# Tuning a helical minibinder against a Pseudomonas TOBE domain protein

The target, from a TOBE domain-containing protein of an unclassified Pseudomonas: MASPHNTPFATPTMPALNGVNRLFGRYQSRDDGAVLTFGGALLRVPVERVQAEVGERLMISLRPESIRLDALGPDTLLSATVIAHVTHGDHVEIQVDVPALGSNLFVRHSGHDALSRWPVGAAAGLSFDVQGLTAVAAELPSSL

The starting 78-residue minibinder: MSDLERRLLALGARVFRERGREFTERFERVASRFARLLEQLSGPARENVARQYVNYLFDVYGDGDPDELAAAVARLFR

The two are predicted to dock like this:
């Protein structure tokens, strides 16, 4: 069912497809854990999470529950602006715009306080659960 | 277009030009989004986000001194 090639259009992805956020990055090194880069951020993850060779471009997958919104601080790796909420019974899914990625991500929030803590327009930092991250080699038609 | 956005665009365009790379509309939109985010911030959070913009620019092309460029961007917001 997959096309032989994807259209080389911009990274506004629909991360809600199959309930997974998809990011693009690069496998920088593996000397002490796998070091991935994306949007100018560096993140160290367990090597078994990455099915690629060092130097390759990556498609990085994260479920909404593997991303957390935090207050912005000096150690924040990536920042986002809240653009929408979708309420589910026991959680809220928060859509955020991430300038450094050129794309939107979806973040799961437990409880009903998302509207007061993360209103639309709010600035937030992103944190990633590295145990919930997977990455594979990506074929991209253009440099990103 | 705000003065902050204009300055971020100029910095990004200079970095692209120095590397012989084409300035694209996608980059303009990234700079605009960074400008909006920076306009909401002050102090250390603002400095961190300015550094994120510099890191973005260097991640795209993999060179330069991010601390030097982040300091220059931060001075624009004084």
């Amino acid at each position: 069912m997959a096309s032989p090639h994807n259209t080389p259009f911009a990274t506004p992805t629909m991360p809600a497809l199959n309930g997974v956020n998809r990011l693009f990055g690069r496998y920088q090194s593996r000397d002490d854990g796998a070091v991935l880069t994306f949007g100018g951020a560096l993140l160290r993850v367990p090597v078994e999470r990455v099915q690629a060779e060092v130097g390759e471009r990556l498609m990085i997958s994260l479920r909404p529950e593997s991303i957390r919104l935090d207050a912005l601080g000096p150690d924040t790796l990536l920042s986002a602006t809240v653009i929408a909420h979708v309420t589910h019974g026991d959680h809220v899914e928060i859509q955020v715009d991430v300038p450094a990625l050129g794309s939107n991500l979806f973040v799961r929030h437990s409880g009903h306080d998302a509207l007061s803590r993360w209103p639309v327009g709010a600035a937030a930092g992103l944190s990633f659960d590295v145990q919930g991250l997977t990455a594979v080699a990506a074929e991209l038609p253009s440099s990103l | 277009m705000s003065d902050l956005e204009r300055r971020l665009l100029a910095l990004g365009a200079r970095v692209f030009r120095e590397r012989g790379r084409e300035f694209t509309e996608r980059f303009e939109r990234v700079a605009s989004r960074f400008a909006r985010l920076l306009e909401q911030l002050s102090g250390p959070a603002r400095e961190n986000v300015a550094r994120q913009y510099v890191n973005y620019l260097f991640d795209v092309y993999g060179d330069g001194d991010p601390d030097e460029l982040a300091a220059a961007v931060a001075r624009l917001f004084r």

The site was a patch of target strands and loops beside a helical stretch carrying P99 and A100. From the binder's second helix, R33 formed a salt bridge with target D97, while R33, F34 and L37 lay against target P99. From its third helix, N48 hydrogen-bonded to the target backbone at P74 and T76, and Q52 to target S79. Just beyond, binder D59 hydrogen-bonded to target T37 and the backbone of G39 and G40.

All structures and binding effects here are model predictions, and experiments might show something different. Each design was built on, and compared with, the best one so far, called the template.

## Design 1: R19->Q + F34->Y

With R19->Q + F34->Y, the modelled interface improved greatly, and this design became the template. Position 19, in the first helix, made no stable contact with either side chain. In the second helix, F34 had rested on target P99 and A100, whereas Y34 kept only P99, and binder L37 lost target S79. Tyrosine preserves a ring suited to lying against proline, but these contacts did not explain the gain, and neither substitution was tested alone.

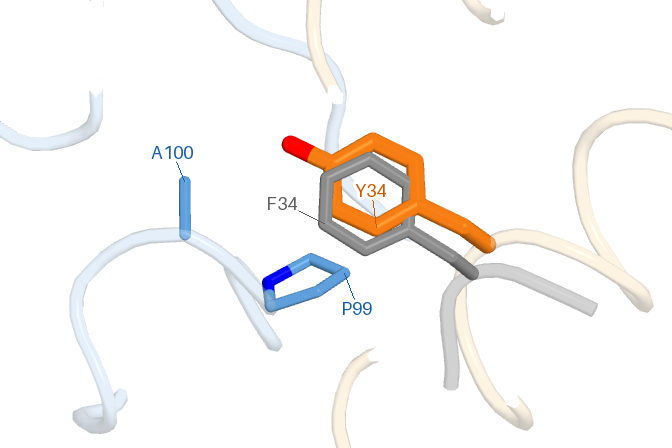
F34->Y beside target P99 and A100, with the old side chain gray, the new one orange and target residues blue. In every panel, a dashed line is a polar contact in that particular model; the description keeps to bonds found in a majority of the models.

## Design 2: Q40->T + Y56->T + D59->N + G62->Y

Q40->T + Y56->T + D59->N + G62->Y was expected to reduce affinity sharply, and the binder could no longer be placed reliably. Q40 and G62 had only grazed the target, but Y56 had covered target G39 and A100, and D59 had hydrogen-bonded to target T37 and G40. Threonine lacks the reach of tyrosine, and asparagine removes the aspartate's charge, so either could have contributed.

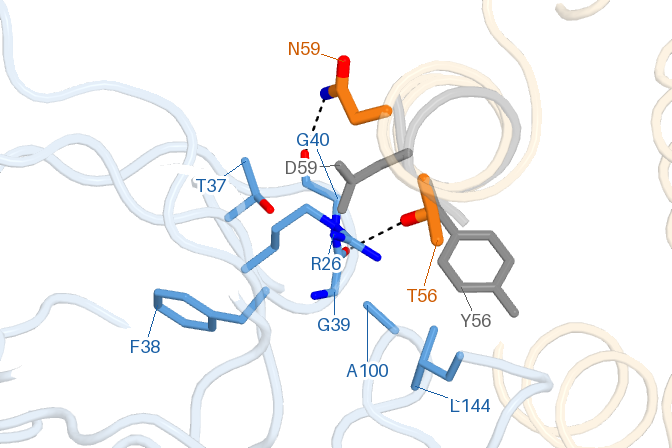
Y56->T + D59->N with target T37, G39, G40 and A100.

## Design 3: R33->Y + A50->K

R33->Y + A50->K ranked about level with the template and was not kept. Position 33 traded its salt bridge with target D97 for hydrogen bonds to target T81 and the A80 backbone, staying against P99 and also meeting S79. Position 50, in the third helix, remained out of contact. As the binder shifted, its R26 and R51 gained bonds to the target backbone, while Y34 left target P99. Gains and losses may have cancelled.

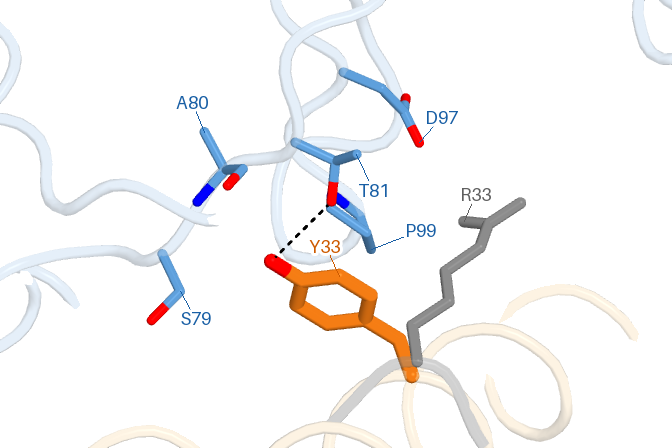
R33->Y among target S79, A80, T81, D97 and P99.

## Design 4: D59->E + V60->I

The modelled interface deteriorated badly with D59->E + V60->I, both in the loop after the third helix. E59 lost the aspartate's hydrogen bonds to target T37 and G40, while neither residue at position 60 engaged the target. Since glutamate keeps the charge, its extra methylene probably put the carboxylate out of register, although a contribution from I60 could not be excluded.

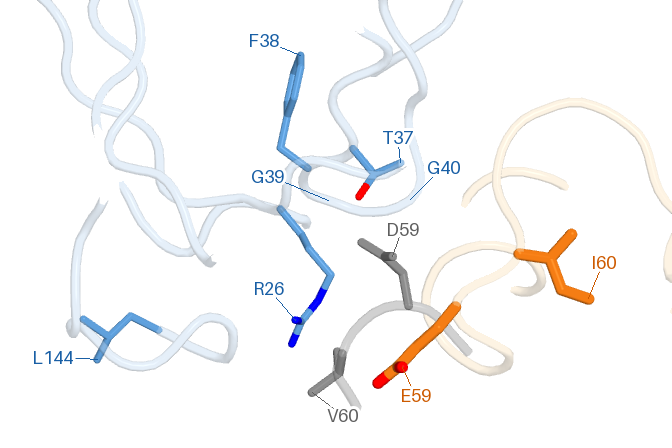
D59->E + V60->I near target T37, G39 and G40.

## Design 5: R26->H + Y61->Q

R26->H + Y61->Q ranked lower than the template. Binder R26, in the second helix, had no lasting contact, and histidine there only brushed target A10. Y61 had lightly touched the target's own R26, and glutamine lost that contact. An aromatic ring can lie favorably against arginine, but so faint an interaction was weak evidence for a cause.

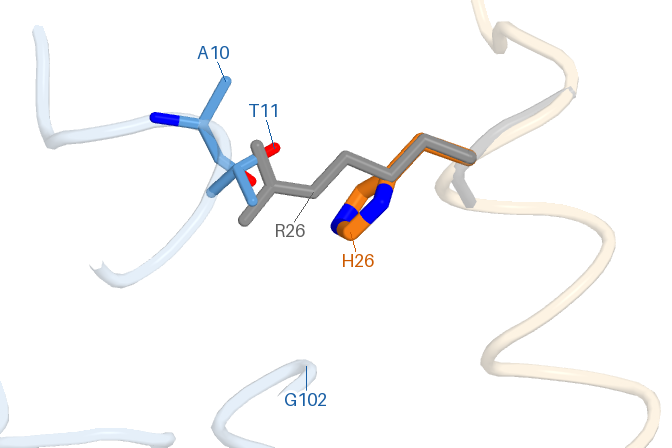
Binder R26->H near target A10, T11 and G102, with the old binder overlaid on the new pose.

## Design 6: F27->I + D59->N

Predicted affinity fell steeply with F27->I + D59->N, and no dependable binding mode remained. F27, in the second helix, had not been an interface residue, so any effect there was probably on the binder's own packing. Asparagine is about the size of aspartate but replaces an acceptor oxygen with a donor group, which may suit target T37 and the G40 backbone poorly.

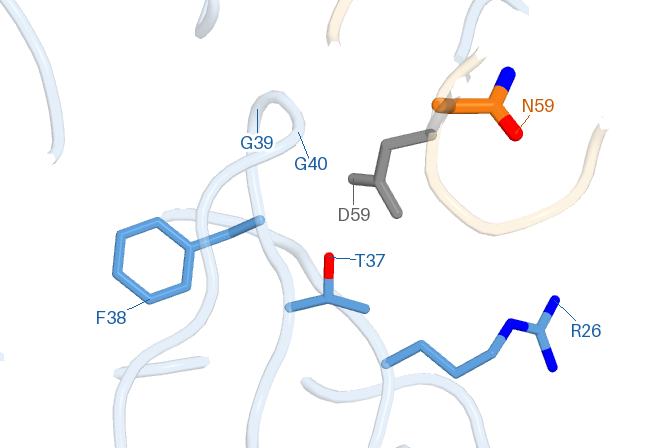
D59->N beside target T37, G39 and G40.

## Design 7: R26->K + V30->R + A45->E + D59->L

R26->K + V30->R + A45->E + D59->L ranked far lower, with the binder's position left uncertain. Binder R26 had been free of the target, but V30 had sat against target P99 and A45 against target L72. Both small nonpolar side chains became larger and charged, while leucine at 59 could not hydrogen-bond to target T37. Any of these mismatches might have been enough.

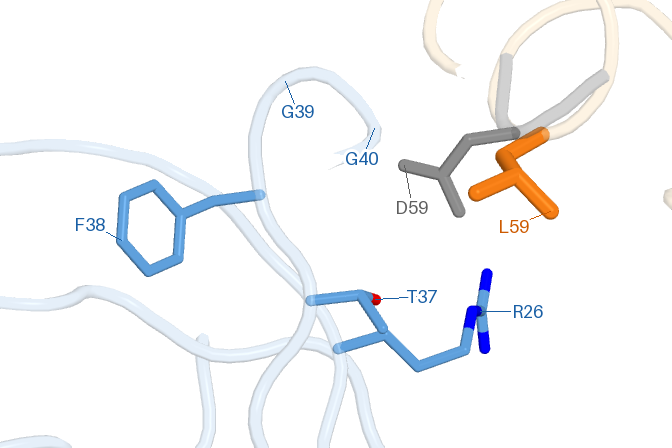
D59->L facing target T37, G39 and G40.

## Design 8: F27->E + Y34->A + L37->Q + L41->W

After F27->E + Y34->A + L37->Q + L41->W, the modelled interface deteriorated severely and had no well-defined arrangement. Y34 and L37 had shared target P99, L37 also reached target A123, and L41, in the following loop, met target L72. The substitutions removed a ring, made one leucine polar and enlarged the other, plausibly spoiling this nonpolar patch. A charge at position 27 may also have unsettled the fold.

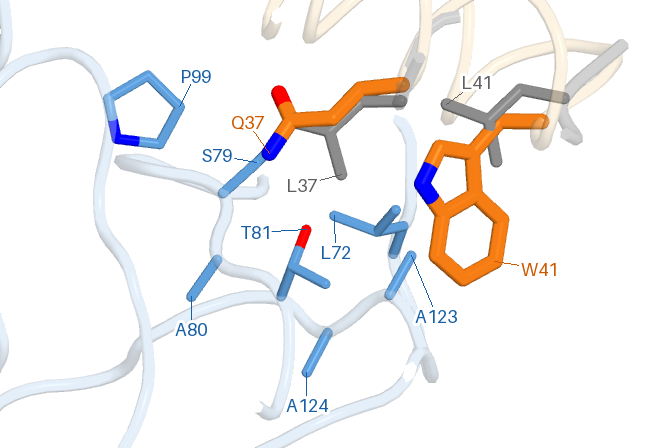
L37->Q + L41->W near target L72, P99 and A123, with the variant superposed on the earlier pose.

## Design 9: A45->S + V49->S

A45->S + V49->S was expected to reduce affinity greatly, and it yielded no trustworthy complex. In the third helix, A45 had lain against target L72, with V49 just reaching target L72 and S79. Hydroxyls offer little to a leucine side chain, and serine favors helix less than alanine does, so both packing and helix stability may have suffered.

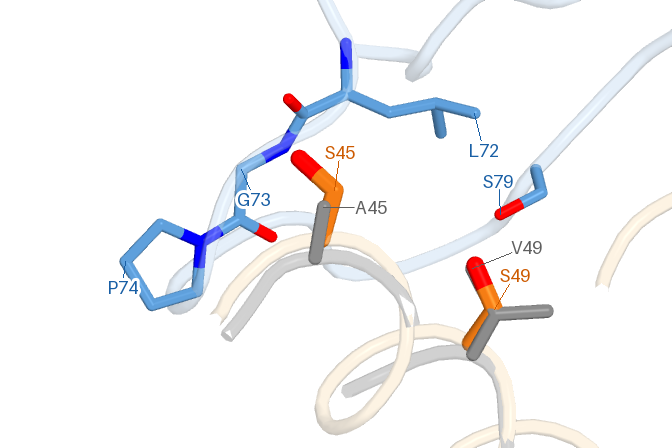
A45->S + V49->S near target L72, G73, P74 and S79, with the variant superposed on the earlier pose.

## Design 10: P44->L + G62->L

P44->L + G62->L ranked well below the template, without a settled pose. P44, near the start of the third helix, had nestled against target P74, and G62 had only skimmed target R26. Proline and glycine both have unusual backbone preferences, so leucine may have altered the binder's local shape as well as adding bulk.

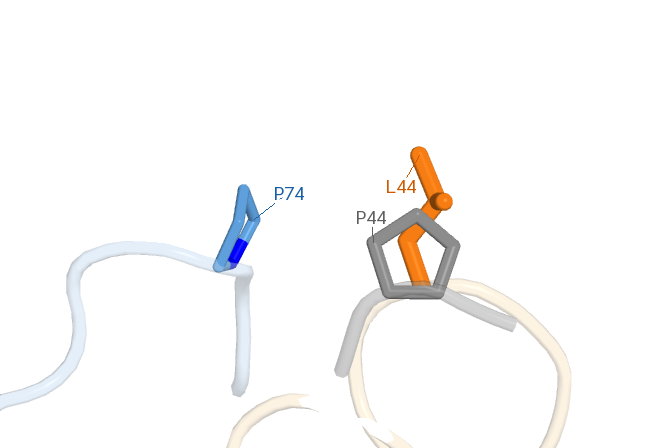
P44->L opposite target P74, with the variant placed on the earlier pose.

## Design 11: R26->V + N55->H

A large drop in predicted affinity followed R26->V + N55->H, and the docking became unreliable. Binder R26 had no persistent partner, whereas N55, in the third helix, lay against target G40. Histidine may have been too bulky for that close approach to the backbone, or the branched valine may have weakened the second helix.

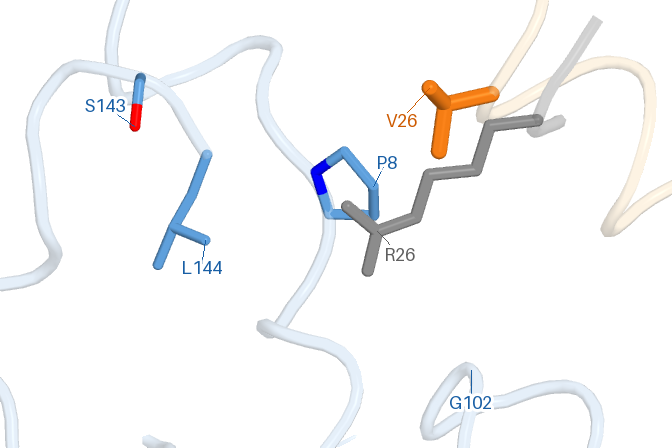
Binder R26->V with target P8, G102, S143 and L144.

## Design 12: F27->Y + R33->Y

F27->Y + R33->Y was expected to enhance affinity and became the new template. Y33 again gave up the salt bridge to target D97, hydrogen-bonding to target T81 and the A80 backbone while its ring rested on P99. Position 27 stayed clear of the target. The binder shifted, and its Y34, A45 and Q52 lost their packing against target P99, L72 and L77, respectively.

Tyrosine's ring and hydroxyl seemed well matched to a proline beside a polar strand. Yet R33->Y had brought no net gain alongside A50->K, so the credit belonged to the pair.

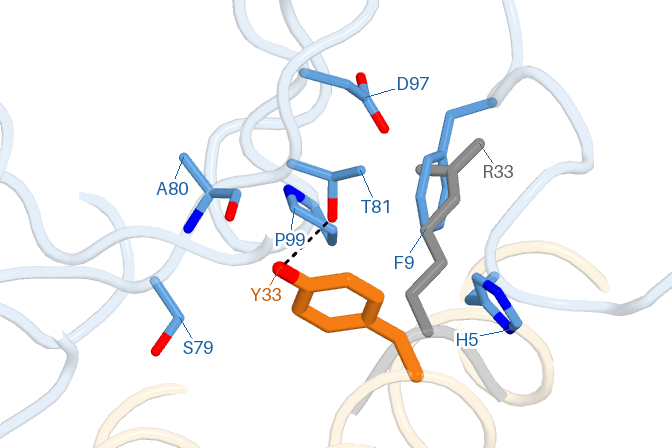
R33->Y with target A80, T81, D97 and P99.

## Design 13: E28->R + A50->K + V60->Y + G64->P

The modelled interface improved with E28->R + A50->K + V60->Y + G64->P, and all four were carried into the template. None of these positions held a stable target contact before or after. The binder nevertheless moved, restoring A45 against target L72 and letting R51 hydrogen-bond to the backbone of target P74. The benefit was presumably indirect, perhaps from a stiffer loop with P64 or more positive charge on the helices.

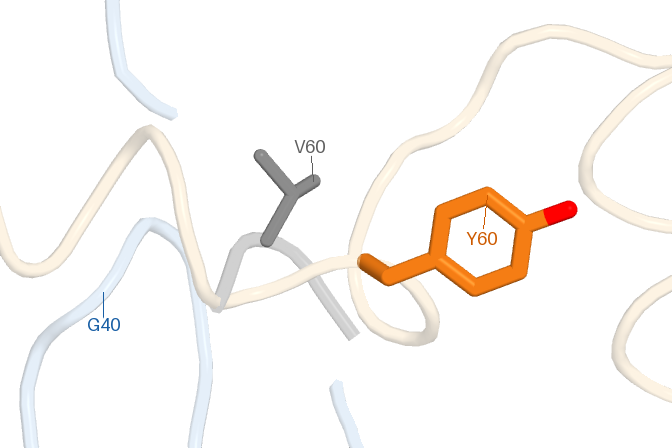
V60->Y near target G40.

## Design 14: Y34->F + A45->V + Q52->S + P66->L

Y34->F + A45->V + Q52->S + P66->L ranked much lower, and its placement was doubtful. Q52 had lain on target L78 and hydrogen-bonded to both the backbone and side chain of S79, a span serine is probably too short to cover. Valine may also have crowded target L72 and G73, where A45 had fitted. Y34 had only brushed target L78 and A100, and P66, in the fourth helix, had no target partner.

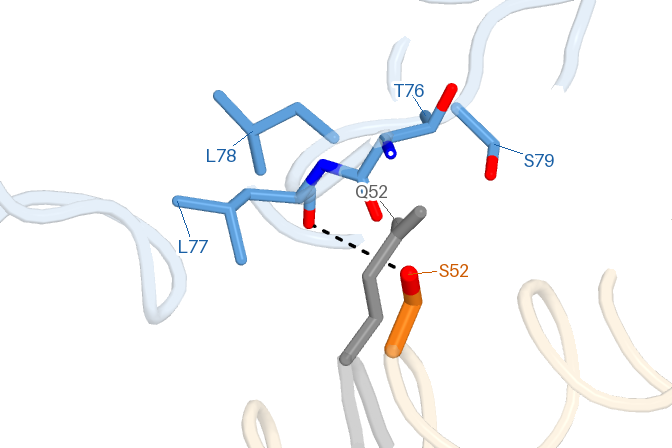
Q52->S alongside target T76, L77, L78 and S79.

## Design 15: L76->A + F77->E

L76->A + F77->E left predicted affinity essentially unchanged, so the template stood. Both positions lay in the binder's fourth helix and made no steady contact before or after. Although the pose moved, losing these large hydrophobic side chains was tolerated, consistent with their lying outside the interface.

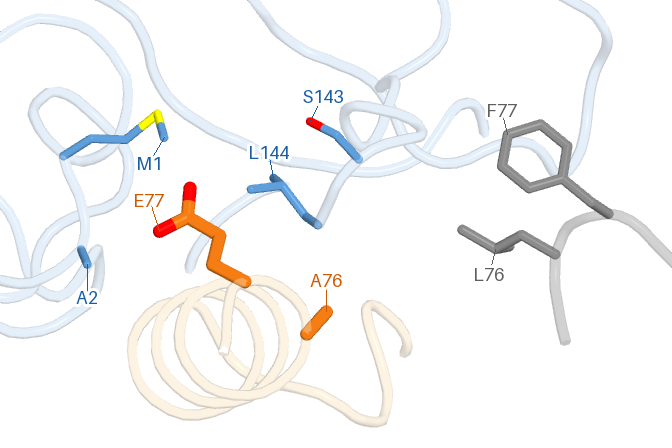
L76->A + F77->E with target M1, A2, S143 and L144, the old binder overlaid on the new pose.

## Design 16: L37->W + A45->P + A70->E + V73->L

With L37->W + A45->P + A70->E + V73->L, the modelled interface deteriorated markedly, leaving no credible pose. L37 had lightly touched target L72, S79 and A123, where tryptophan may not have fitted. Proline at 45, directly after P44, could have distorted the helical turn facing target L72 and G73. A70 and V73, in the fourth helix, had not engaged the target.

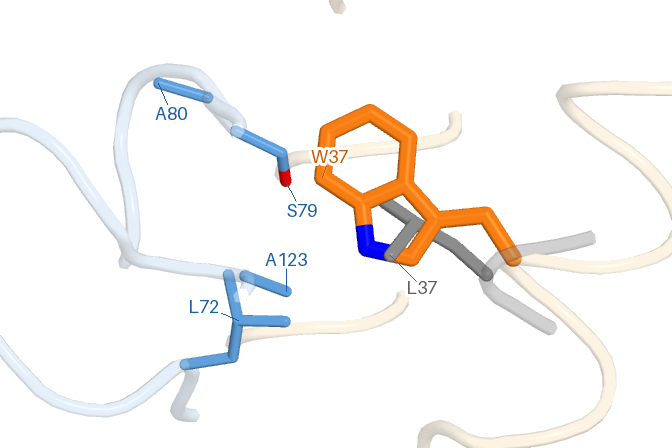
L37->W near target L72, S79, A80 and A123, with the variant superposed on the earlier pose.

## Design 17: V30->A + Y34->R + V49->L + F77->N

V30->A + Y34->R + V49->L + F77->N was expected to reduce affinity substantially, and the binding mode was unresolved. Alanine shortened the side chain that had met target P99, and arginine put a charge where Y34 had skirted the nonpolar target L78 and A100. Leucine added bulk where V49 had just reached target S79. F77->N seemed the least likely cause, since that position had tolerated glutamate.

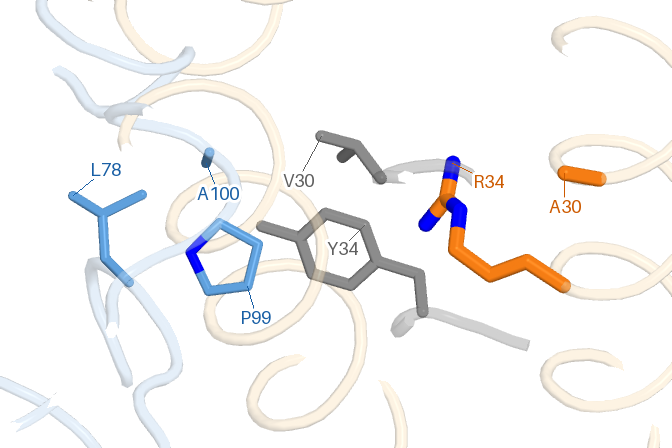
V30->A + Y34->R near target L78, P99 and A100, with the variant placed on the earlier pose.

## The final design and what the target favors

Design 13 was the best overall, ranking far higher than the start with a confidently predicted interface. It carried R19->Q + F27->Y + E28->R + R33->Y + F34->Y + A50->K + V60->Y + G64->P.

Its sequence: MSDLERRLLALGARVFREQGREFTERYRRVASYYARLLEQLSGPARENVKRQYVNYLFDYYGDPDPDELAAAVARLFR

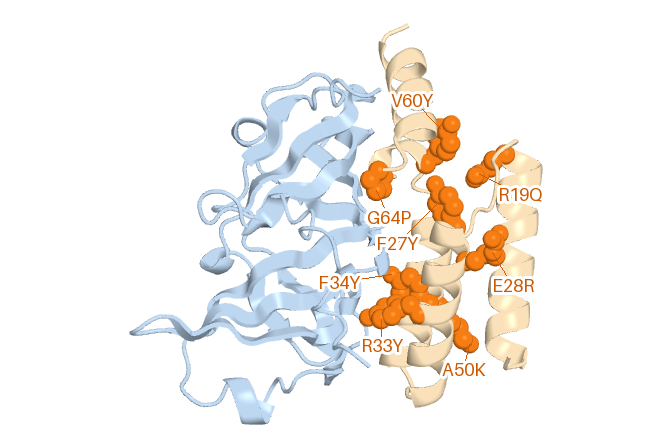
The whole final complex, with the target pale blue, the binder pale orange and side chains that differ from the start as orange spheres.

Because substitutions always came in groups, preferences at single positions remain inferences. The predictions favored nonpolar cover for target P99 from binder V30 and Y33, with the tyrosine also bonding to target T81 and a further tyrosine nearby at 34. Against target L72, G73 and P74, they favored L41, the compact P44 and the small A45.

Along the third helix, they favored polar side chains able to reach the target backbone: N48 at target P74 and T76, R51 at P74, and Q52 at S79. Around target G39 and G40, they kept binder N55, the ring of Y56 and the short carboxylate of D59, which bonded to target T37. Binder Y61 completed this edge against target R26.

The predictions argued against replacing D59, since every design with glutamate, asparagine or leucine there ranked far lower. They also disfavored designs that shortened Q52 or Y56, enlarged A45, or brought charge, polarity or tryptophan to the nonpolar contacts. There was more latitude away from the interface, as at binder positions 50, 76 and 77.